The target is a bacterial CopG family transcriptional regulator.

Target sequence: MTTQQVTIELPEPIFRQLVRIAEATHQPVEALVTQSVISNLPPFTENAPTDIQPELLRMQTVDKDELKAIAYAQVEPSDRERHLNLLKKNEEDLLTAEERQELTALRLAADHLMLRKAYAWSILRWRGQRIPPLQDLPVSL

Starting nanobody, numbered sequentially along its chain: QLQLVESGGGLVQAGGSMRLSCAASRNIILYIMGWHRQAPGKQRELVAKISFAYIKYADSVKGRFTISRDNTKNTVYLQMNSLKVEDTAVYYCAASFGWNTPRNWGQGTQVTVSS

Co-folded model of the target and the binder:
Amino acid sequence: MTTQQVTIELPEPIFRQLVRIAEATHQPVEALVTQSVISNLPPFTENAPTDIQPELLRMQTVDKDELKAIAYAQVEPSDRERHLNLLKKNEEDLLTAEERQELTALRLAADHLMLRKAYAWSILRWRGQRIPPLQDLPVSL
Amino acid sequence: QLQLVESGGGLVQAGGSMRLSCAASRNIILYIMGWHRQAPGKQRELVAKISFAYIKYADSVKGRFTISRDNTKNTVYLQMNSLKVEDTAVYYCAASFGWNTPRNWGQGTQVTVSS
Repeated sequence: MTTQQVTIELPEPIFRQLVRIAEATHQPVEALVTQSVISNLPPFTENAPTDIQPELLRMQTVDKDELKAIAYAQVEPSDRERHLNLLKKNEEDLLTAEERQELTALRLAADHLMLRKAYAWSILRWRGQRIPPLQDLPVSL
Repeated sequence: QLQLVESGGGLVQAGGSMRLSCAASRNIILYIMGWHRQAPGKQRELVAKISFAYIKYADSVKGRFTISRDNTKNTVYLQMNSLKVEDTAVYYCAASFGWNTPRNWGQGTQVTVSS
């Protein structure tokens, strides 16, 4: 495991609080600081597809109202209707080559939207440390 | 607030080409960007949408129009080739966070295709 050192300055009241906690829990102040930093990092984006990672990183810096707009975003009704129609044609083996390409694109767009919504909710949780009820989450988890 | 300003419209002969630009007032990487158009007496219709993973074109422009974006310049483009008289319309830049109705609209730019 590779580690890096960082030097920081803490406000006096914050440092006194850390020392008191470290003494009470029998651990070094440095360990408490490290644990606090790790616990407050935004959700990792490293496992997301590479082409979407810049978008996810940008979400880490957006305000609450914009994150909510992303989290509640929906598929356009006309695209949903078209997607369902193409799925029915696919079940009947009636797709043209062009329609097959369109169905693939609609599936990818839906997957992209779902990932964006899930990540937006994870950032909202991280910032507020309050989890919305499961029925309000846009992700099928 | 996200503001969108279109440019590049004007008069062009049928068969010609034109490039529209849409400048955004802030970073657009999180938005699905698009172009819509409204011909006189008709409803506003989608021309093209672009997100990070997906591009959609209206059937009437497929093969002739190309949407692109430059996130470093906060700009979206619509390259219009093989223009037809029926492409005459006011073209609007739009932004949304999902596939919903766009949240932000530009003021529009007139494109007129003469025969």

All structures, gains, losses and ties described here were computed rather than measured.

The first mutant changed the nanobody's Phe52 to Tyr in CDR2, with Phe97 to Leu and Trp99 to Pro in CDR3, and it outperformed the start in silico. Tyr52 still lay against target Asp51 and Ile52 and now reached His112, while Leu97 kept the phenylalanine's contacts with target Glu66, Ala69 and Ile70. Pro99, which has no amide hydrogen, lost a backbone hydrogen bond to target Gln74. The substitutions were carried forward together as the parent sequence.

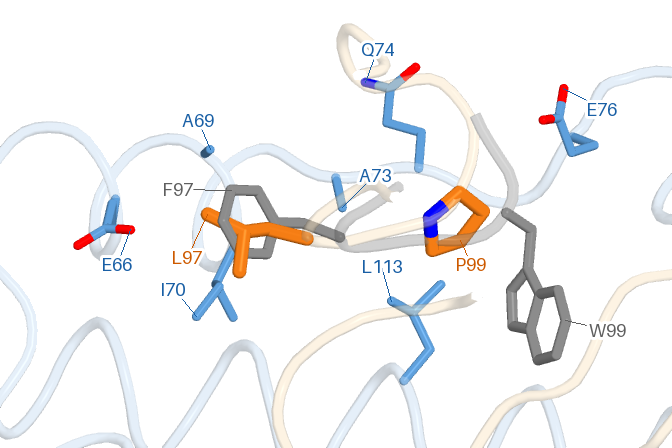
Trp99 to Pro and Phe97 to Leu near target Glu66, Ile70 and Gln74, with old side chains gray, new ones orange and target residues blue. Here and below, any dashes link polar atoms that lie close in one sampled model; some don't hold up in repeat predictions, and the text doesn't count them.

Pro99 to Ala with Asn100 to Gly, both in CDR3, gave stronger predicted binding than the parent sequence. Ala99 rested on target Glu76 instead of Gln74, Val75 and Leu113, and Gly100 only grazed Glu76, to which the asparagine's backbone had hydrogen-bonded. Binder Arg103 gained a salt bridge to target Asp65. Smaller residues may have let the loop settle differently, and both were kept.

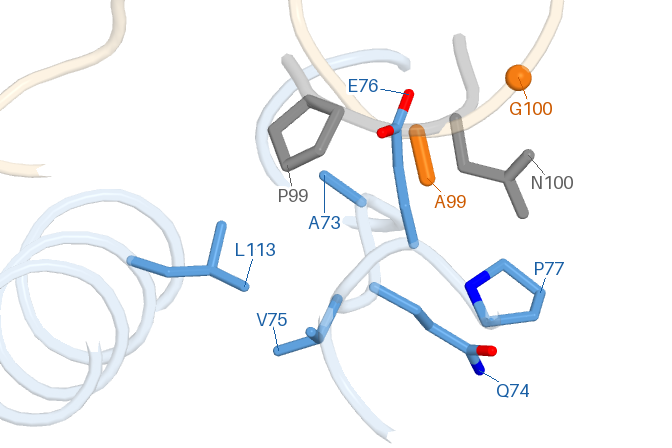
Pro99 to Ala and Asn100 to Gly beside target Gln74, Val75 and Glu76.

Combining Arg26 to Gly in CDR1 with Leu97 to Tyr and Gly100 to Pro made a mutant far inferior by the score. The model could not place it reliably, so its contacts were unknown. Glycine could not supply the salt bridge that Arg26 had made to target Glu66, but either CDR3 substitution might also have contributed.

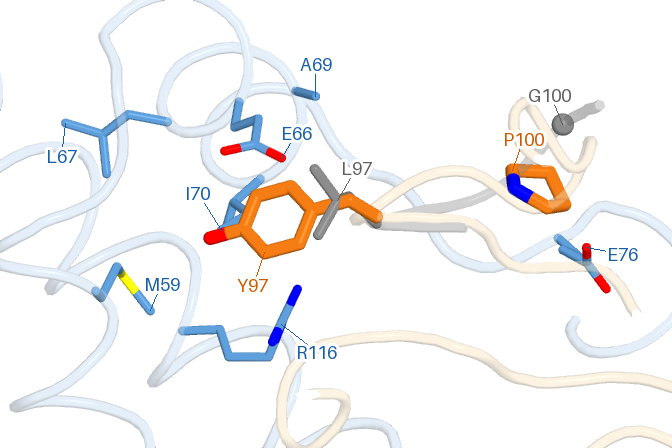
Leu97 to Tyr and Gly100 to Pro, laid onto the parent's pose near target Glu66, Ile70 and Glu76.

With Ala53 to Leu in CDR2 and Leu97 to Val, the nanobody was much less likely to bind, by the model. Leu53 touched target Leu108 as alanine had. Val97 kept target Ala69 and Ile70 but lost Glu66 and the backbone hydrogen bond to Arg116. The shorter, beta-branched valine may have fitted poorly, although it was not tested alone.

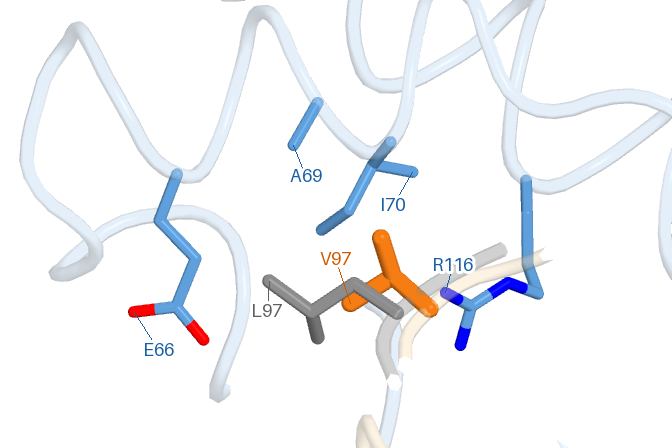
Leu97 to Val among target Glu66, Ala69, Ile70 and Arg116.

Leu97 to Tyr paired with Arg103 to Asp greatly underperformed the parent sequence in silico. No dependable binding geometry emerged. Arg103 had formed a salt bridge with target Asp65, so reversing its charge could have brought repulsion, on top of any crowding from tyrosine.

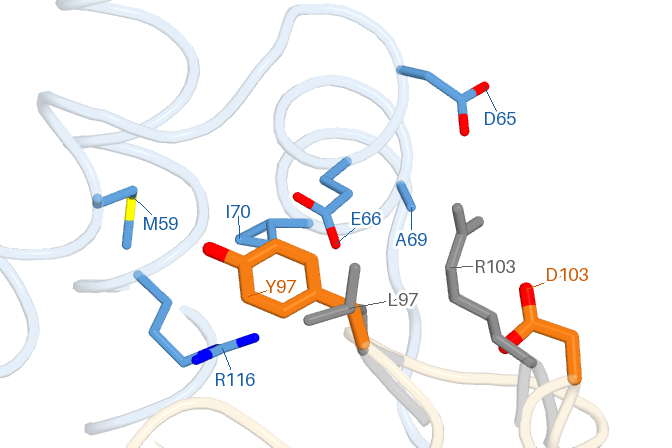
Leu97 to Tyr and Arg103 to Asp, overlaid on the parent's pose near target Asp65, Glu66 and Ile70.

Predicted binding was far weaker for Leu97 to Tyr with Gly100 to Phe. The nanobody's placement was again uncertain. Every mutant carrying Tyr97 had shared this result, suggesting that a large ring with a hydroxyl did not suit leucine's site, though other substitutions always accompanied it.

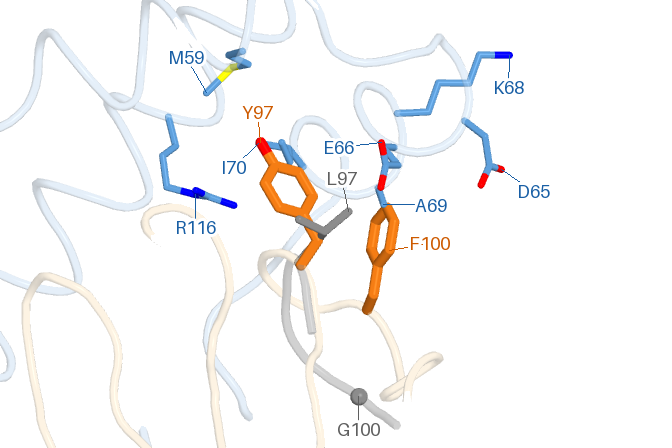
Leu97 to Tyr and Gly100 to Phe, superimposed on the parent's pose near target Glu66, Ala69 and Ile70.

Leu97 to Phe alone was inferior by the score. The ring kept leucine's target partners, but binder Ile29 and Leu30 lost contact with target Arg58, and binder Arg103 lost its salt bridge to target Asp65. The extra bulk may have shifted the nanobody. This isolated comparison favored leucine over the starting residue.

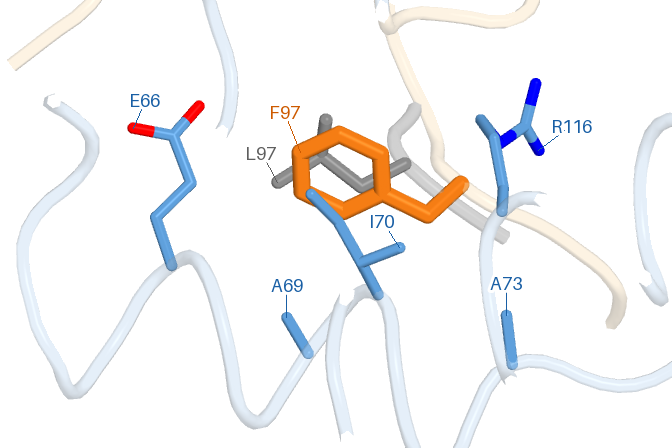
Leu97 to Phe beside target Glu66, Ala69, Ile70 and Ala73.

A mutant carrying Asn27 to Glu and Ile29 to Arg in CDR1, plus Tyr52 to Asn, underperformed in silico. Glu27 formed a salt bridge with target Arg58, while Arg29 lost isoleucine's contact with that residue. Asn52 hydrogen-bonded to target Glu55, giving up tyrosine's hydrogen bond to target Asp51 and its packing against Ile52 and His112. The new polar contacts apparently did not repay the lost packing.

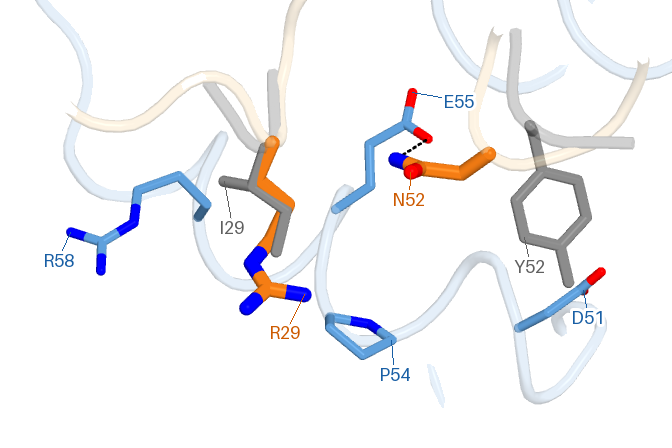
Tyr52 to Asn and Ile29 to Arg near target Asp51, Glu55 and Arg58, with the parent laid onto the new pose.

Tyr54 to Lys in CDR2, together with Ala99 to Tyr, made binding much less likely, by the model. Lys54 exchanged target Glu102 and Leu106 for Ala109 and a salt bridge to Asp79, while binder Lys49 lost its own bridge to that aspartate. Tyr99 added contact with target Leu113. The lysines may have competed for one partner, but the added bulk at position 99 could also have mattered.

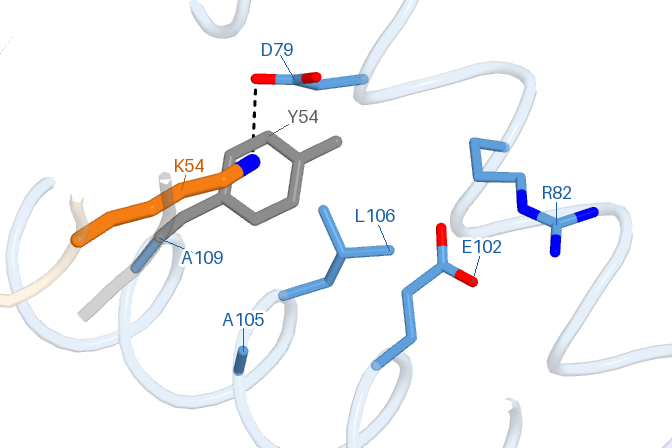
Tyr54 to Lys near target Asp79, Glu102, Leu106 and Ala109.

Ile29 to Tyr and Tyr31 to Lys in CDR1, with Ser51 to Leu in CDR2, gave far weaker predicted binding. The model found no trustworthy arrangement for the complex. In the parent sequence, Ile29 had lain against target Pro54, Glu55 and Arg58, Tyr31 had hydrogen-bonded to target Glu66, and Ser51 had lacked a consistent partner. The loss could not be assigned to any one substitution.

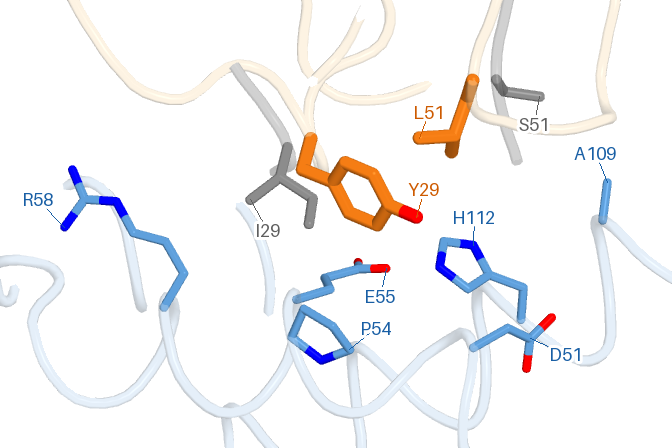
Ile29 to Tyr and Ser51 to Leu, placed on the parent's pose near target Pro54, Arg58 and His112.

Ser51 to Asp on its own was superior by the score. The binder's new Asp51 sat near target Asp79, a normally unfavorable pairing of like charges. Binder Lys49 and Arg103 also lost salt bridges to target Glu76 and Asp65, and Leu97 lost its backbone hydrogen bond to target Arg116. However, binder Tyr52 gained packing against target Leu108 and Ala109, and Tyr54 against target Ala105. The benefit was perhaps indirect, through a closer seating of CDR2 on that helix. This mutant became the parent sequence.

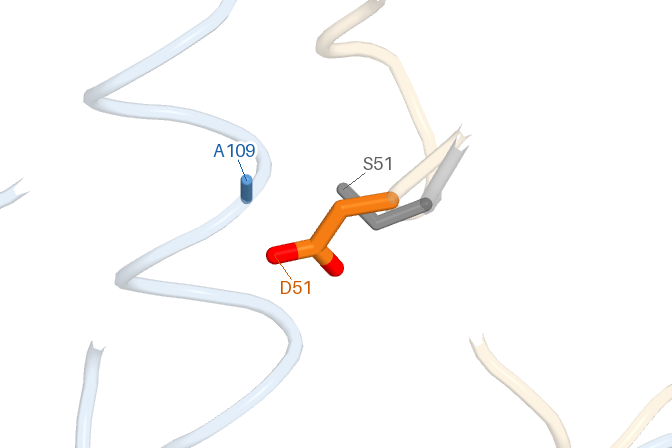
Ser51 to Asp shown with target Ala109.

Against this new parent sequence, Tyr52 to Arg underperformed by a wide margin in silico. Arginine formed salt bridges with target Asp51 and Glu55 and still touched His112, but it left Ile52, Leu108 and Ala109. Complementary charge seemed a poor replacement for a ring covering these nonpolar target residues.

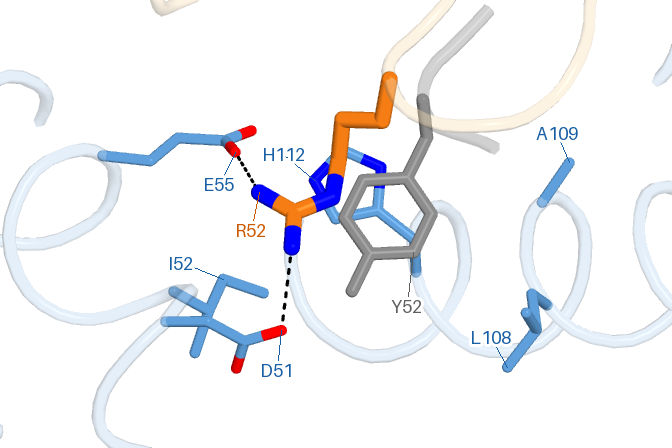
Tyr52 to Arg among target Asp51, Ile52, Glu55, Leu108 and His112.

Changing the binder's Asp51 to Asn along with Tyr52 to Arg left predicted binding much weaker. Asn51 removed the like-charge pairing with target Asp79 and only brushed His112. Arg52 lay against target Asp51 and hydrogen-bonded to its backbone, without tyrosine's broad packing. Neutralizing the neighboring charge therefore did not rescue arginine.

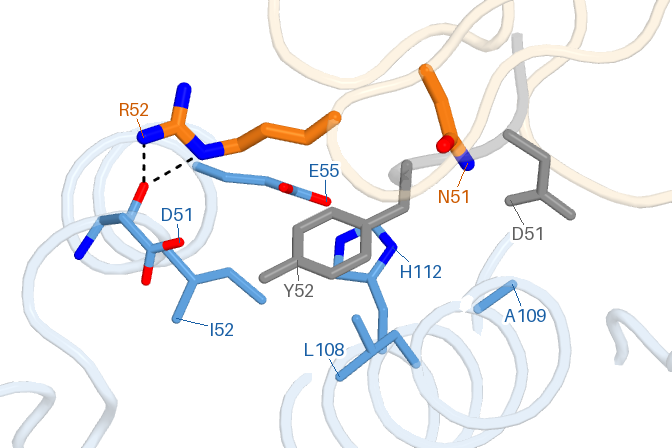
Tyr52 to Arg and binder Asp51 to Asn near target Asp51, Ile52 and His112.

The single substitution Tyr54 to Arg was far inferior by the score. Arg54 made salt bridges with target Asp79 and Glu102 and kept Leu106, but lost Ala105. Binder Lys49 switched from target Asp79 to Glu76, and Tyr52 lost target Leu108. As with lysine earlier, a positive charge here appeared to displace existing interactions.

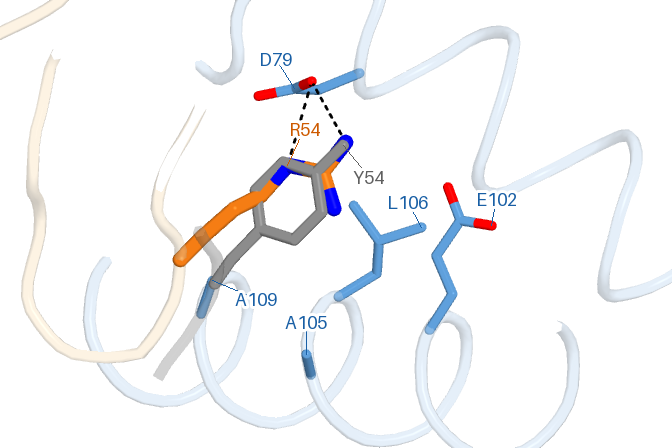
Tyr54 to Arg beside target Asp79, Glu102, Ala105 and Leu106.

By the model, a mutant with Ile29 to Val, Tyr52 to Glu and Arg103 to Gln was much less likely to bind. Val29 no longer reached target Pro54, and Gln103 lost arginine's faint contact with the target. Glu52 kept only target His112. Placing a carboxylate near the target's acidic Asp51 and Glu55 may have compounded the lost packing.

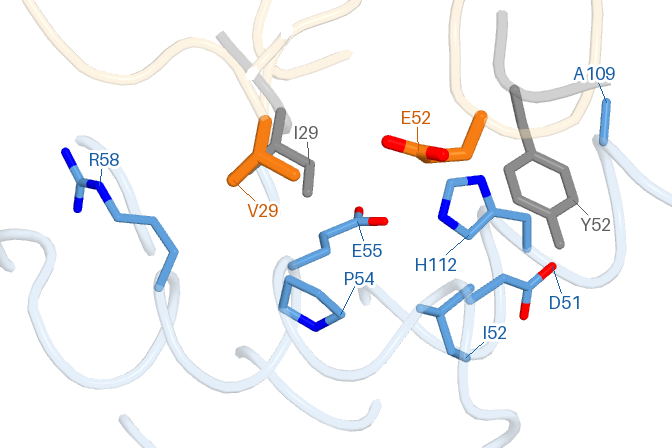
Tyr52 to Glu and Ile29 to Val near target Asp51, Pro54, Glu55 and His112.

Tyr52 to His weakened predicted binding. Histidine hydrogen-bonded to target Glu55 and stayed against His112, but lost the hydrogen bond to target Asp51 and the contacts with Ile52, Leu108 and Ala109. Binder Leu97 also drew away from target Glu66 and Ala69. The penalty was milder than for arginine, perhaps because a small ring partly imitated tyrosine.

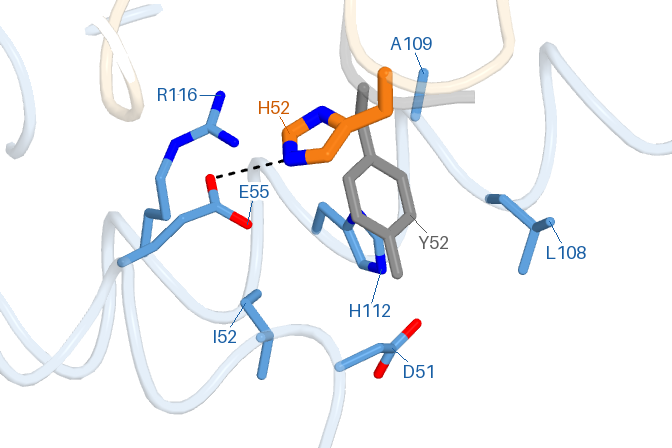
Tyr52 to His among target Asp51, Glu55, Leu108 and His112.

Together, Tyr52 to Phe, Tyr54 to Arg and Ala99 to Pro heavily underperformed in silico. Phe52, lacking the hydroxyl, lost the hydrogen bond to target Asp51, as well as contact with Leu108 and Ala109. Arg54 again took target Asp79 from binder Lys49, and Pro99 gave up the backbone hydrogen bond to target Gln74. Because Arg54 alone had been very costly, the share of the other substitutions was unclear.

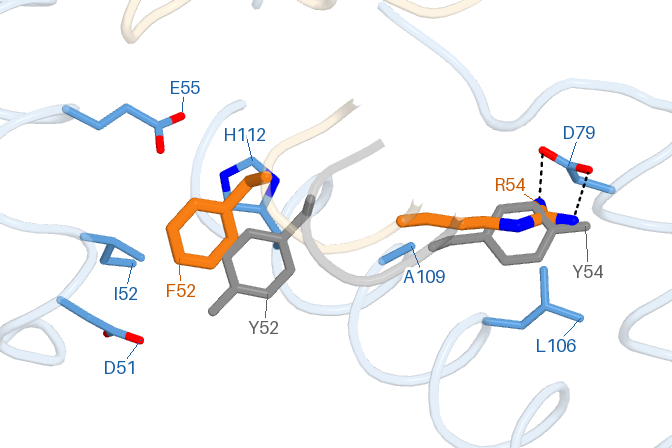
Tyr52 to Phe and Tyr54 to Arg near target Asp51, Asp79, Leu106 and His112.

Lys56 to Tyr in CDR2 left predicted binding about unchanged. Lysine's hydrogen bond to target Ser78 and salt bridge to Asp79 disappeared, and Tyr56 found no lasting partner, while binder Tyr54 gained contact with target Glu102. The lysine's interactions may have been worth little, or their loss may have been offset. The parent sequence was retained.

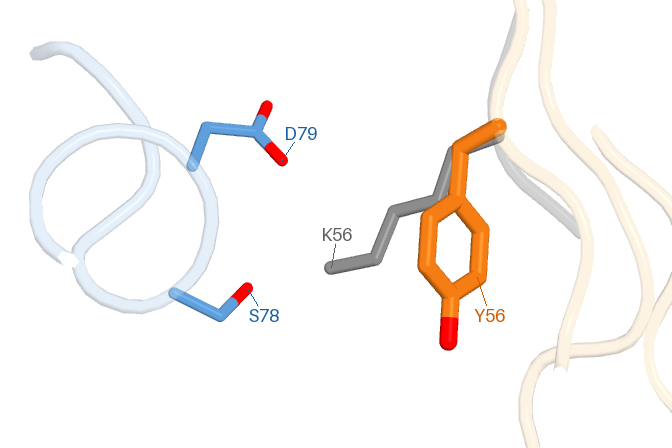
Lys56 to Tyr beside target Ser78 and Asp79.

The best design overall carried Ser51 to Asp, Phe52 to Tyr, Phe97 to Leu, Trp99 to Ala and Asn100 to Gly. It was far superior to the start by the score, and its interface was modelled with confidence.

Final sequence: QLQLVESGGGLVQAGGSMRLSCAASRNIILYIMGWHRQAPGKQRELVAKIDYAYIKYADSVKGRFTISRDNTKNTVYLQMNSLKVEDTAVYYCAASLGAGTPRNWGQGTQVTVSS

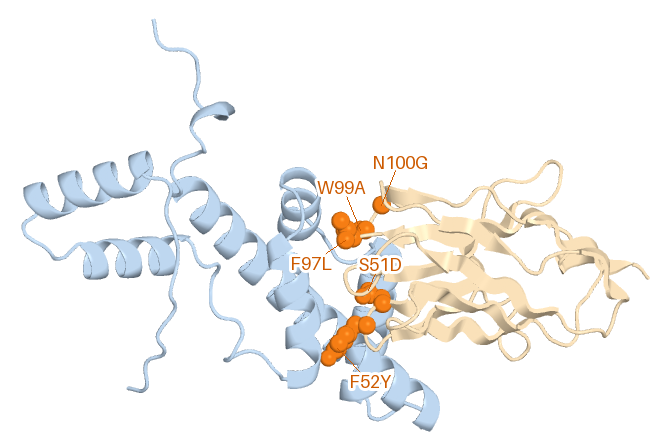
The whole final complex, with the target pale blue, the binder pale orange and side chains that differ from the start as orange spheres.

For this target, the predictions favored a binder with tyrosines at CDR2 positions 52 and 54. Tyr52 hydrogen-bonded to target Asp51 while covering Ile52, Leu108, Ala109 and His112, and Tyr54 lay against target Asp79, Ala105 and Leu106. Aspartate at binder position 51 seemed to support this packing. In CDR3, they favored a medium-sized aliphatic leucine at 97, against target Glu66, Ala69 and Ile70. They also favored the small pair Ala99 and Gly100, whose backbones hydrogen-bonded to target Gln74 and Glu76.

The best design kept its original CDR1, with Arg26 and Tyr31 making polar contacts to target Glu66, and the aliphatic Ile29 and Leu30 resting on the target helix around Glu55 and Arg58. Binder Lys49 and Lys56 paired with target Asp79, although Lys56 appeared replaceable. The predictions disfavored aromatic rings at binder position 97, histidine at 52, and charged residues at 52 or 54, even where those formed new salt bridges with the target's acidic surface.